Biochemist: The target is a putative phage protein of the TIGR01671 family, from Bacillales.

Target sequence: MVNSRFKFRAWEKNLKEIIPVYNIDFEKRMINTDLAWRTFDEVELMQFTGLYDKHHKPIYEGDILRHPPKNEWEEKNFVAFEVFYHDNNNADNHVGFQMNRLHFHGAYAGYYMTEKFLPRYTEGMIVIGNVFENPELVAKKE

Starting binder: SAAEAVAAALRRLLASVDEIEDAELRERLRRLVARLEESGRASAETLEPLENTVRALLAVLDPADSGFSEEQRRSMGESAERRFERIVERAIAA

Predicted structure:
């Protein structure tokens, strides 16, 4: 049985796709997914956060979350949150996975804001993409 | 110049392919390189990840470091070829 937080996925920079990570060779600095190896420089590794969204989808580093829309207007007008790892050792209780509030989409203009990354909040949210596959969800609209 | 950069990247890629011991794999990869060249889409940006694919395979197959069976080595070669081909296909389609 594996309930480990030591699960990874990777952005494959050359093929522009998310791939599962089956092996990490730290000595050779390479990963593989299907026996084809990629160097660390060819991927962006993303760790499983240990938390799940409303639909029990595992939340990874780099995922983008939102609150589920309640109507048609909210489908286009919403606030999204980027999941990231904060490793600033000078910040009290800030080391670990957190959420940045992204700008509002649609009618809202926004700013980034750090959010607490807690189970009772993520269990009510949904993963709608990630920063690699969905750069449009991160980019500021004018 | 850009033409000189492409020629240099191509020479490095083909030199790396020449190091592969599996003759059938070498030839299949050479054909993929030829296909990329004939398309007119070869660039330093497209050739570098191809060389990286081959170099990563060679590093894993190094006899001093490898505990892999013959079947695992063949599977690794086939997987590297699939990545190589996908990169070539994306470059041609772009």
């Amino acid at each position: 049985m594996v309930n480990s937080r030591f699960k990874f996925r990777a952005w494959e920079k050359n093929l522009k796709e998310i791939i599962p990570v089956y092996n990490i060779d730290f000595e050779k600095r390479m990963i593989n997914t299907d026996l084809a190896w990629r160097t660390f420089d060819e991927v962006e590794l993303m760790q499983f956060t240990g938390l799940y969204d409303k639909h029990h989808k595992p939340i990874y580093e780099g995922d983008i979350l939102r609150h589920p829309p309640k109507n048609e207007w909210e489908e286009k007008n919403f606030v999204a949150f980027e999941v990231f790892y904060h490793d600033n050792n000078n910040a009290d209780n800030h080391v670990g996975f957190q959420m940045n509030r992204l700008h509002f989409h649609g009618a809202y203009a926004g700013y980034y804001m750090t959010e607490k990354f807690l189970p009772r909040y993520t269990e009510g949210m949904i993963v709608i993409g990630n920063v690699f596959e969905n750069p449009e969800l991160v980019a500021k609209k004018e | 110049s850009a033409a000189e950069a492409v020629a240099a990247a191509l020479r490095r890629l083909l030199a790396s392919v020449d190091e592969i011991e599996d003759a059938e794999l070498r030839e299949r990869l050479r054909r993929l390189v030829a296909r990329l060249e004939e398309s007119g889409r070869a660039s330093a940006e497209t050739l570098e990840p191809l060389e990286n694919t081959v170099r990563a395979l060679l590093a894993v197959l190094d006899p001093a470091d490898s505990g892999f069976s013959e079947e695992q080595r063949r599977s690794m070669g086939e997987s590297a070829e699939r990545r190589f081909e996908r990169i070539v296909e994306r470059a041609i389609a772009a």

Structural biologist: All structures and outcomes here come from computation, not experiment.

Biochemist: The first round mutates the binder with E21R, E37L and M76F. Neither glutamate has a steady contact, while M76, in helix 4, grazes target L35 and W37. What does this do to affinity?

Structural biologist: It raises predicted affinity, making this the current lead. The pose shifts, and F76 packs against target M30 and W37, its backbone hydrogen-bonding to W37. An aromatic ring plausibly suits that hydrophobic patch, though the mutations come together, and the other two remain out of contact.

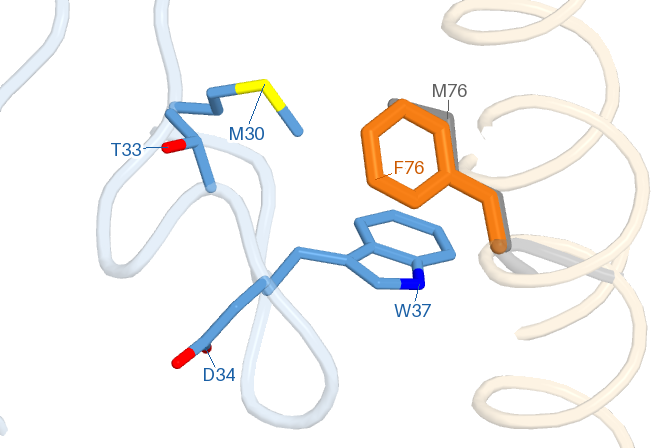
M76F beside target M30, T33, D34 and W37, with the old side chain gray, the new orange and the target blue. Here and below, any dashes link polar atoms that lie close in one sampled model; the discussion ignores those that don't recur across predictions.

Biochemist: Next come V60I, A80Y and R86H. V60 rests on target W37, A80 brushes it, and R86 contacts target L15 and salt-bridges to E17. Does binding rise?

Structural biologist: No, predicted binding falls sharply, with no reliable pose. Tyrosine may crowd W37, and histidine would probably weaken the salt bridge.

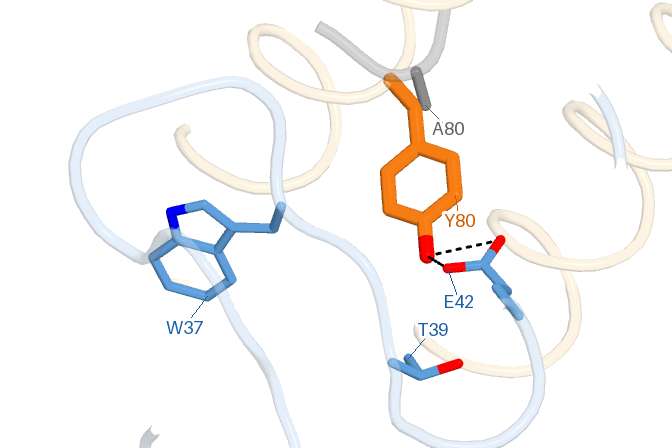
A80Y near target W37, T39 and E42.

Biochemist: L57, in helix 3, also lies against target W37. Could L57K boost binding?

Structural biologist: No, it is predicted to weaken binding greatly, and the complex cannot be modelled confidently. Burying a charge in this hydrophobic contact is probably costly.

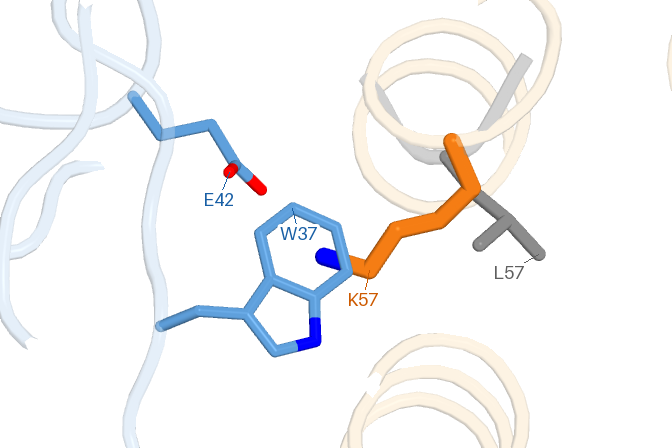
L57K overlaid on the earlier pose, with target W37 and E42.

Biochemist: R86 and R90 both pair with target E17, and R90 hydrogen-bonds to the backbone of L15. What do R86K and R90L do, together with F76Y at the M30 and W37 patch?

Structural biologist: They reduce predicted affinity, and the pose shifts. K86 keeps its salt bridge, but L90 only packs on target L15, and Y76 trades M30 for L35 and loses its backbone bond. Either loss could matter.

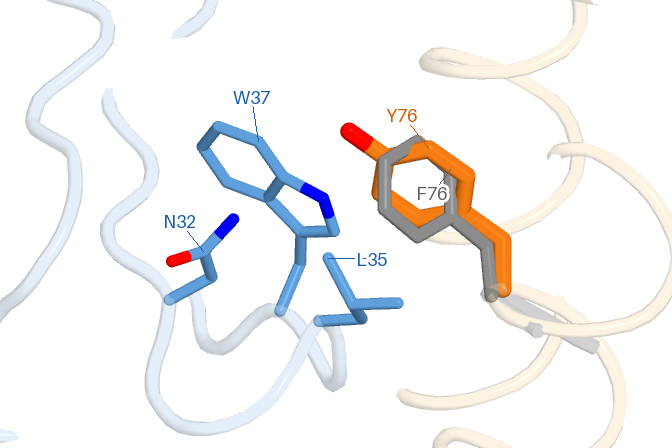
F76Y with target N32, L35 and W37.

Biochemist: T53, in helix 3, only skims target N14 and E42. Does binding rise after T53A?

Structural biologist: No, it falls in the prediction. Alanine skims the same residues, while binder S79 loses a hydrogen bond to the backbone of target L35. The smaller side chain may fill the space less well.

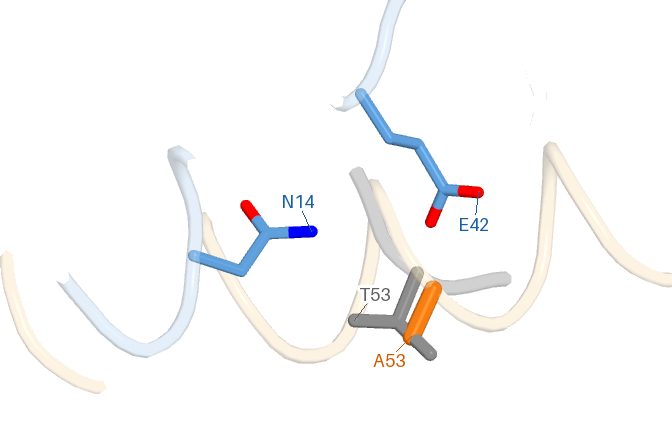
T53A beside target N14 and E42.

Biochemist: P49 sits on target N14, A56 on W37 and E42, and V60 on W37. Could P49A, A56V and V60I strengthen binding?

Structural biologist: No, they are expected to weaken it severely, leaving no dependable pose. Extra bulk around W37 may not fit, though losing the proline could contribute.

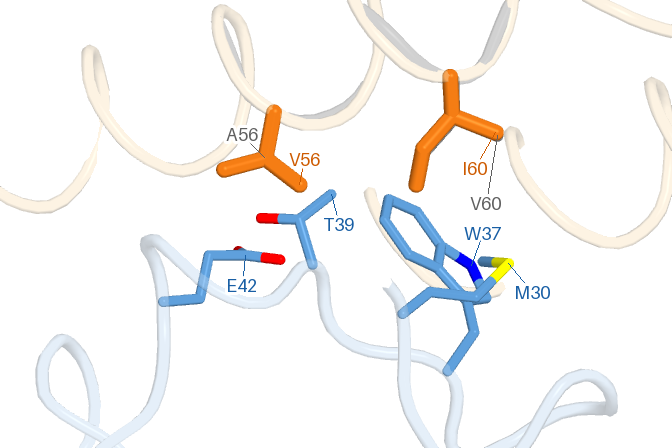
A56V and V60I overlaid on the earlier pose, with target M30, W37, T39 and E42.

Biochemist: A2, in helix 1, has no lasting target contact. What does A2P do?

Structural biologist: It raises predicted affinity and joins the current lead. P2 has no steady contact either, so the interface doesn't explain this. Proline can suit the start of a helix.

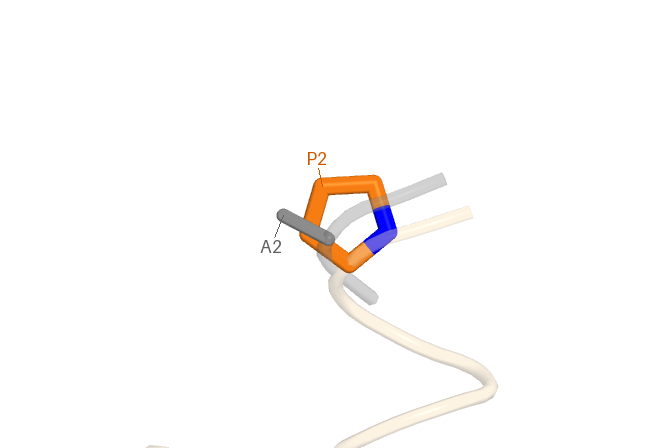
A2P, with no target residue close enough to draw.

Biochemist: N52 hydrogen-bonds to target N14, and Q72 brushes D34. R83 lies along target L15, W37 and the like-charged R38, and bonds to the W37 backbone. Does binding rise with N52E, Q72R and R83M?

Structural biologist: No, predicted binding drops steeply, and the pose becomes uncertain. Methionine removes the charge next to R38, but also arginine's hydrogen-bonding group, which may matter more. The other mutations could share the blame.

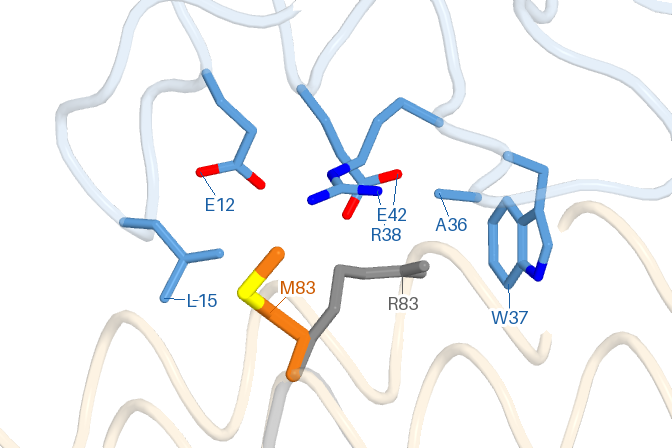
R83M overlaid on the earlier pose, with target E12, L15, A36, W37, R38 and E42.

Biochemist: Could N52G, F76K and R86N help? They alter the N14 hydrogen bond, the packing on M30 and W37, and the E17 salt bridge.

Structural biologist: No, they cut predicted binding drastically, and no trustworthy pose emerges. Glycine has no side chain to bond with, lysine brings charge to a hydrophobic patch, and asparagine cannot form a salt bridge.

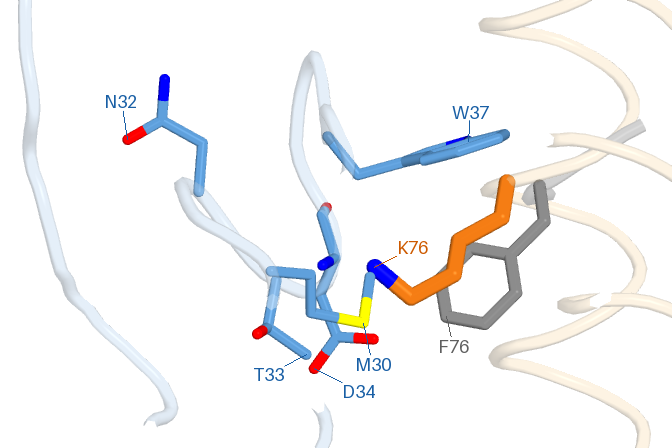
F76K overlaid on the earlier pose, with target M30, N32, T33, D34 and W37.

Biochemist: G67, in the loop between helices 3 and 4, grazes target K28. What does G67Y do to affinity?

Structural biologist: It greatly reduces predicted affinity. Y67 hydrogen-bonds to target D25 and leans on K28, but binder V60 loses target M30, and R83 loses L15. The loop may need glycine's flexibility or small size to seat the helices.

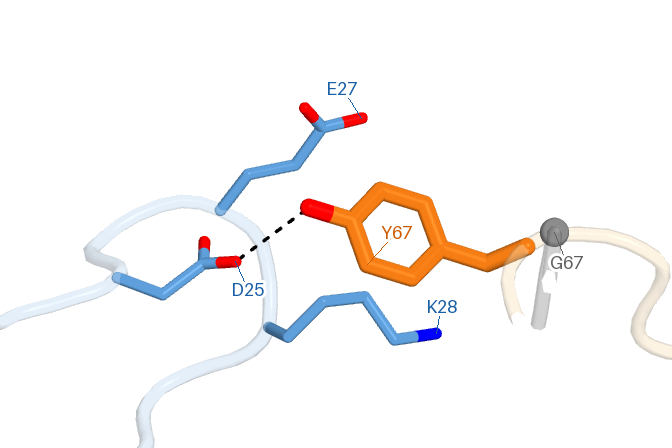
G67Y near target D25, E27 and K28.

Biochemist: S79, in helix 4, lightly touches target L35, A36 and W37. Does binding rise after S79D?

Structural biologist: No, predicted binding stays about flat, so the current lead keeps serine. D79 packs on W37 and bonds to the backbone of A36 and W37, while binder R83 gains a salt bridge to target E42 but leaves L15. Gains and losses may cancel.

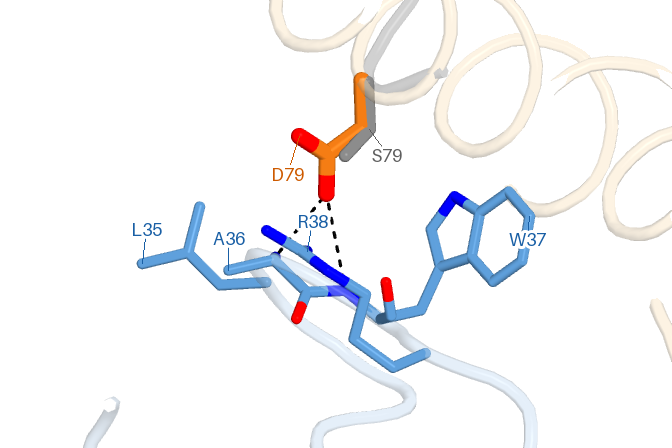
S79D with target L35, A36, W37 and R38.

Biochemist: L57 and F76 both press on target W37, F76 also on M30, and loop residue D65 skims K28. Could L57Y, D65W and F76I boost binding?

Structural biologist: No, they are predicted to reduce it. Y57 and I76 still meet W37, and W65 packs on K28, but binder positions 76 and 68 both lose target M30. Uncovering that methionine may be the cost.

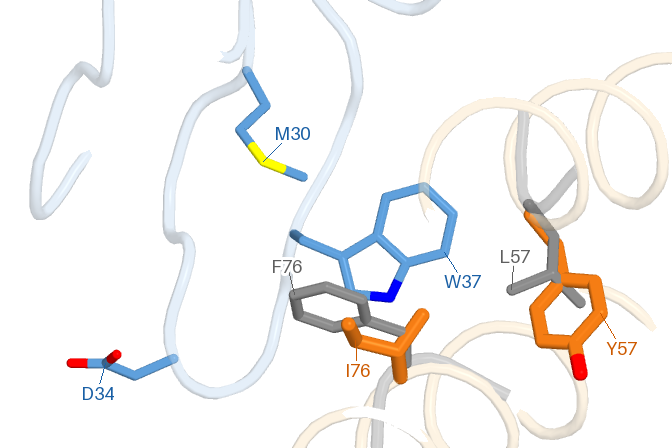
F76I and L57Y with target M30, D34 and W37.

Biochemist: What about affinity with N52P, D65Q and F68Y? N52 bonds to target N14, D65 skims K28, and F68, in the loop, covers K28 and M30.

Structural biologist: Predicted affinity falls a long way, with no convincing pose. Proline within helix 3 probably distorts it, obscuring any effect of the loop mutations.

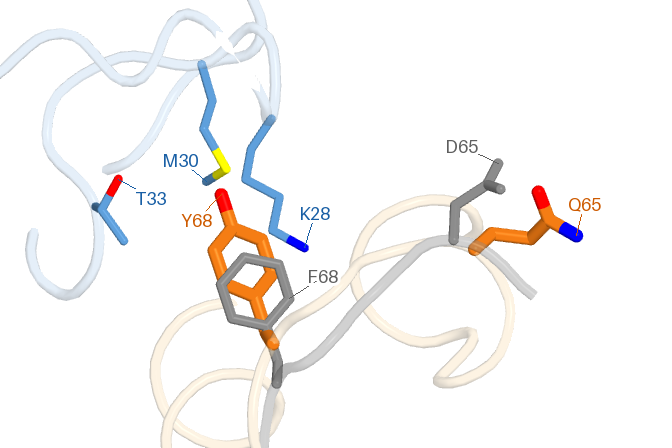
F68Y and D65Q overlaid on the earlier pose, with target K28, M30 and T33.

Biochemist: A56, A80 and R83 all border target W37, and A56 also meets E42. Does binding rise after A56E, A80L and R83V?

Structural biologist: No, it plunges in the prediction, and the binder has no settled placement. E56 could repel E42, leucine may crowd W37, and valine lacks arginine's reach and hydrogen bonding.

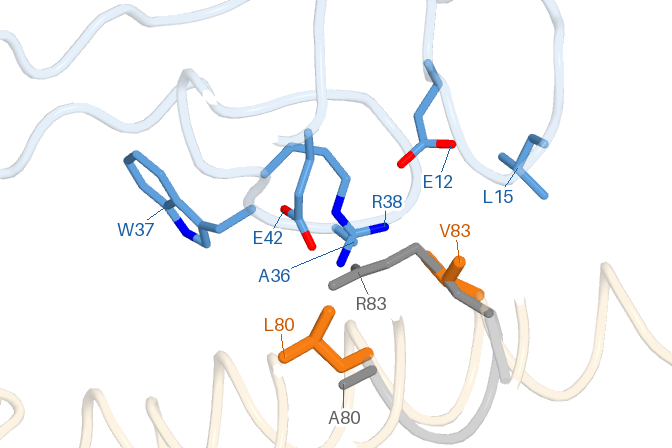
R83V and A80L near target E12, L15, A36, W37, R38 and E42.

Biochemist: N52 and T53 face target N14, while R90 holds L15 and E17. Could N52Y, T53P and R90Y improve binding?

Structural biologist: No, they are expected to weaken it greatly, and no pose is credible. Again a proline interrupts helix 3, and tyrosine cannot replace R90's charge.

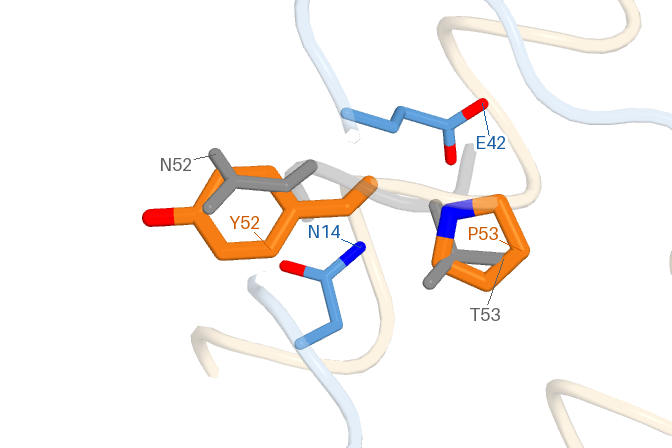
N52Y and T53P near target N14 and E42.

Biochemist: What do A56E, S79V and R86K do? A56 fits against target W37 and E42, S79 grazes L35 through W37, and R86 pairs with E17.

Structural biologist: They reduce predicted affinity sharply. The binder adopts a different pose, with E56 on target W73, G106 and Y108, V79 on Y108, and K86 out of contact. Since K86 kept its salt bridge earlier, I suspect glutamate fits poorly beside E42, though that isn't isolated.

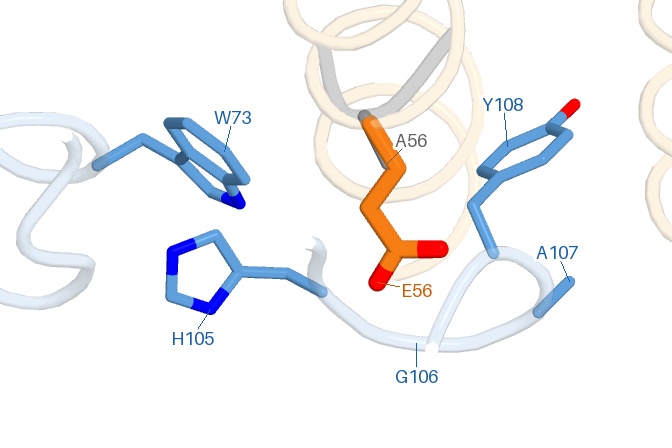
A56E in the new pose, with target W73, H105, G106, A107 and Y108.

Biochemist: R30 and A59 have no steady target contacts, and T53 skims target N14 and E42. Does binding rise with R30L, T53I and A59S?

Structural biologist: Yes, predicted binding rises, and all three enter the current lead. I53 and binder I87 now pack against N14, S59 brushes target T39, and L30 stays out of contact. Better filling at 53 would fit the loss with alanine, though the credit can't be separated.

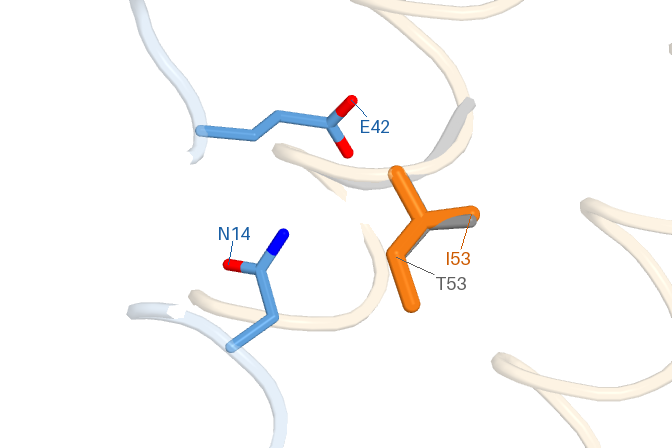
T53I beside target N14 and E42.

Biochemist: A80, in helix 4, just touches target W37. Could A80S boost binding?

Structural biologist: No, it greatly lowers predicted binding. S80 loses that contact, and both F76 and R83 lose their hydrogen bonds with W37, although R83 gains a salt bridge to target E12. Even a small polar group seems to unsettle this region.

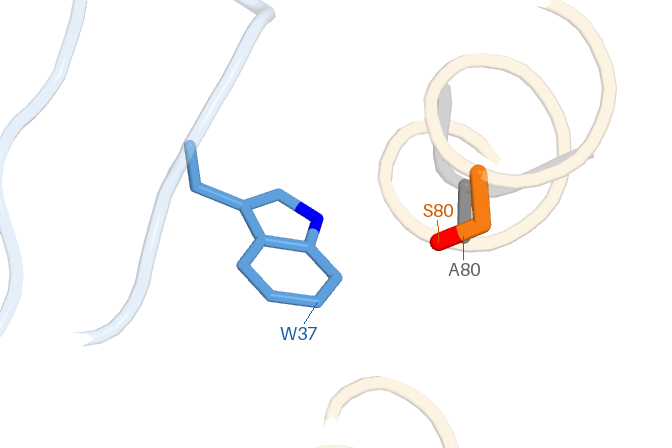
A80S beside target W37.

Biochemist: Which design comes out best overall?

Structural biologist: The one carrying A2P, E21R, R30L, E37L, T53I, A59S and M76F. It has a confidently modelled interface and is predicted to bind far better than the start.

Final binder: SPAEAVAAALRRLLASVDEIRDAELRERLLRLVARLLESGRASAETLEPLENIVRALLSVLDPADSGFSEEQRRSFGESAERRFERIVERAIAA

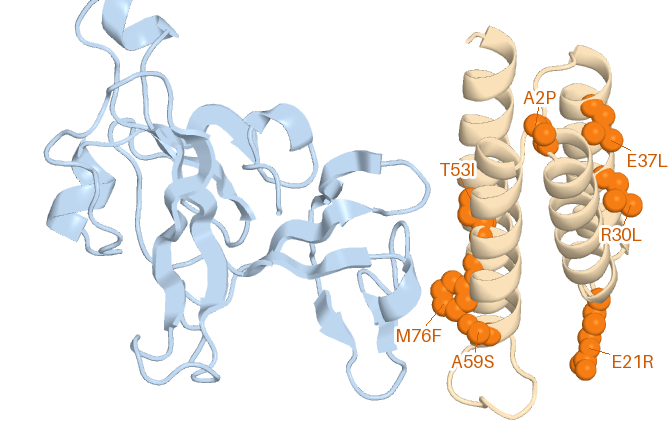
The final complex, with the target pale blue, the binder pale orange and mutated side chains as orange spheres.

Biochemist: So what does this target want from a binder?

Structural biologist: The predictions favor hydrophobic cover for target W37 and M30, supplied by binder L57, V60, F68 and F76, with small alanines at 56 and 80. Binder F76 and R83 also hydrogen-bond to W37. Around target N14, they favor packing from P49, I53 and I87 and a hydrogen bond from N52. Around target L15 and E17, they favor long, positive side chains at 86 and 90.

They disfavor charge at 57, serine at 80, tyrosine in place of G67 and shrinking 53. With less certainty, because those mutations come in groups, they also disfavor charge at 56 or 76, bulk at 56 or 80, replacing R83 and prolines within helix 3. An added contact seems worth little if it disturbs the existing hold on W37, M30 or L15.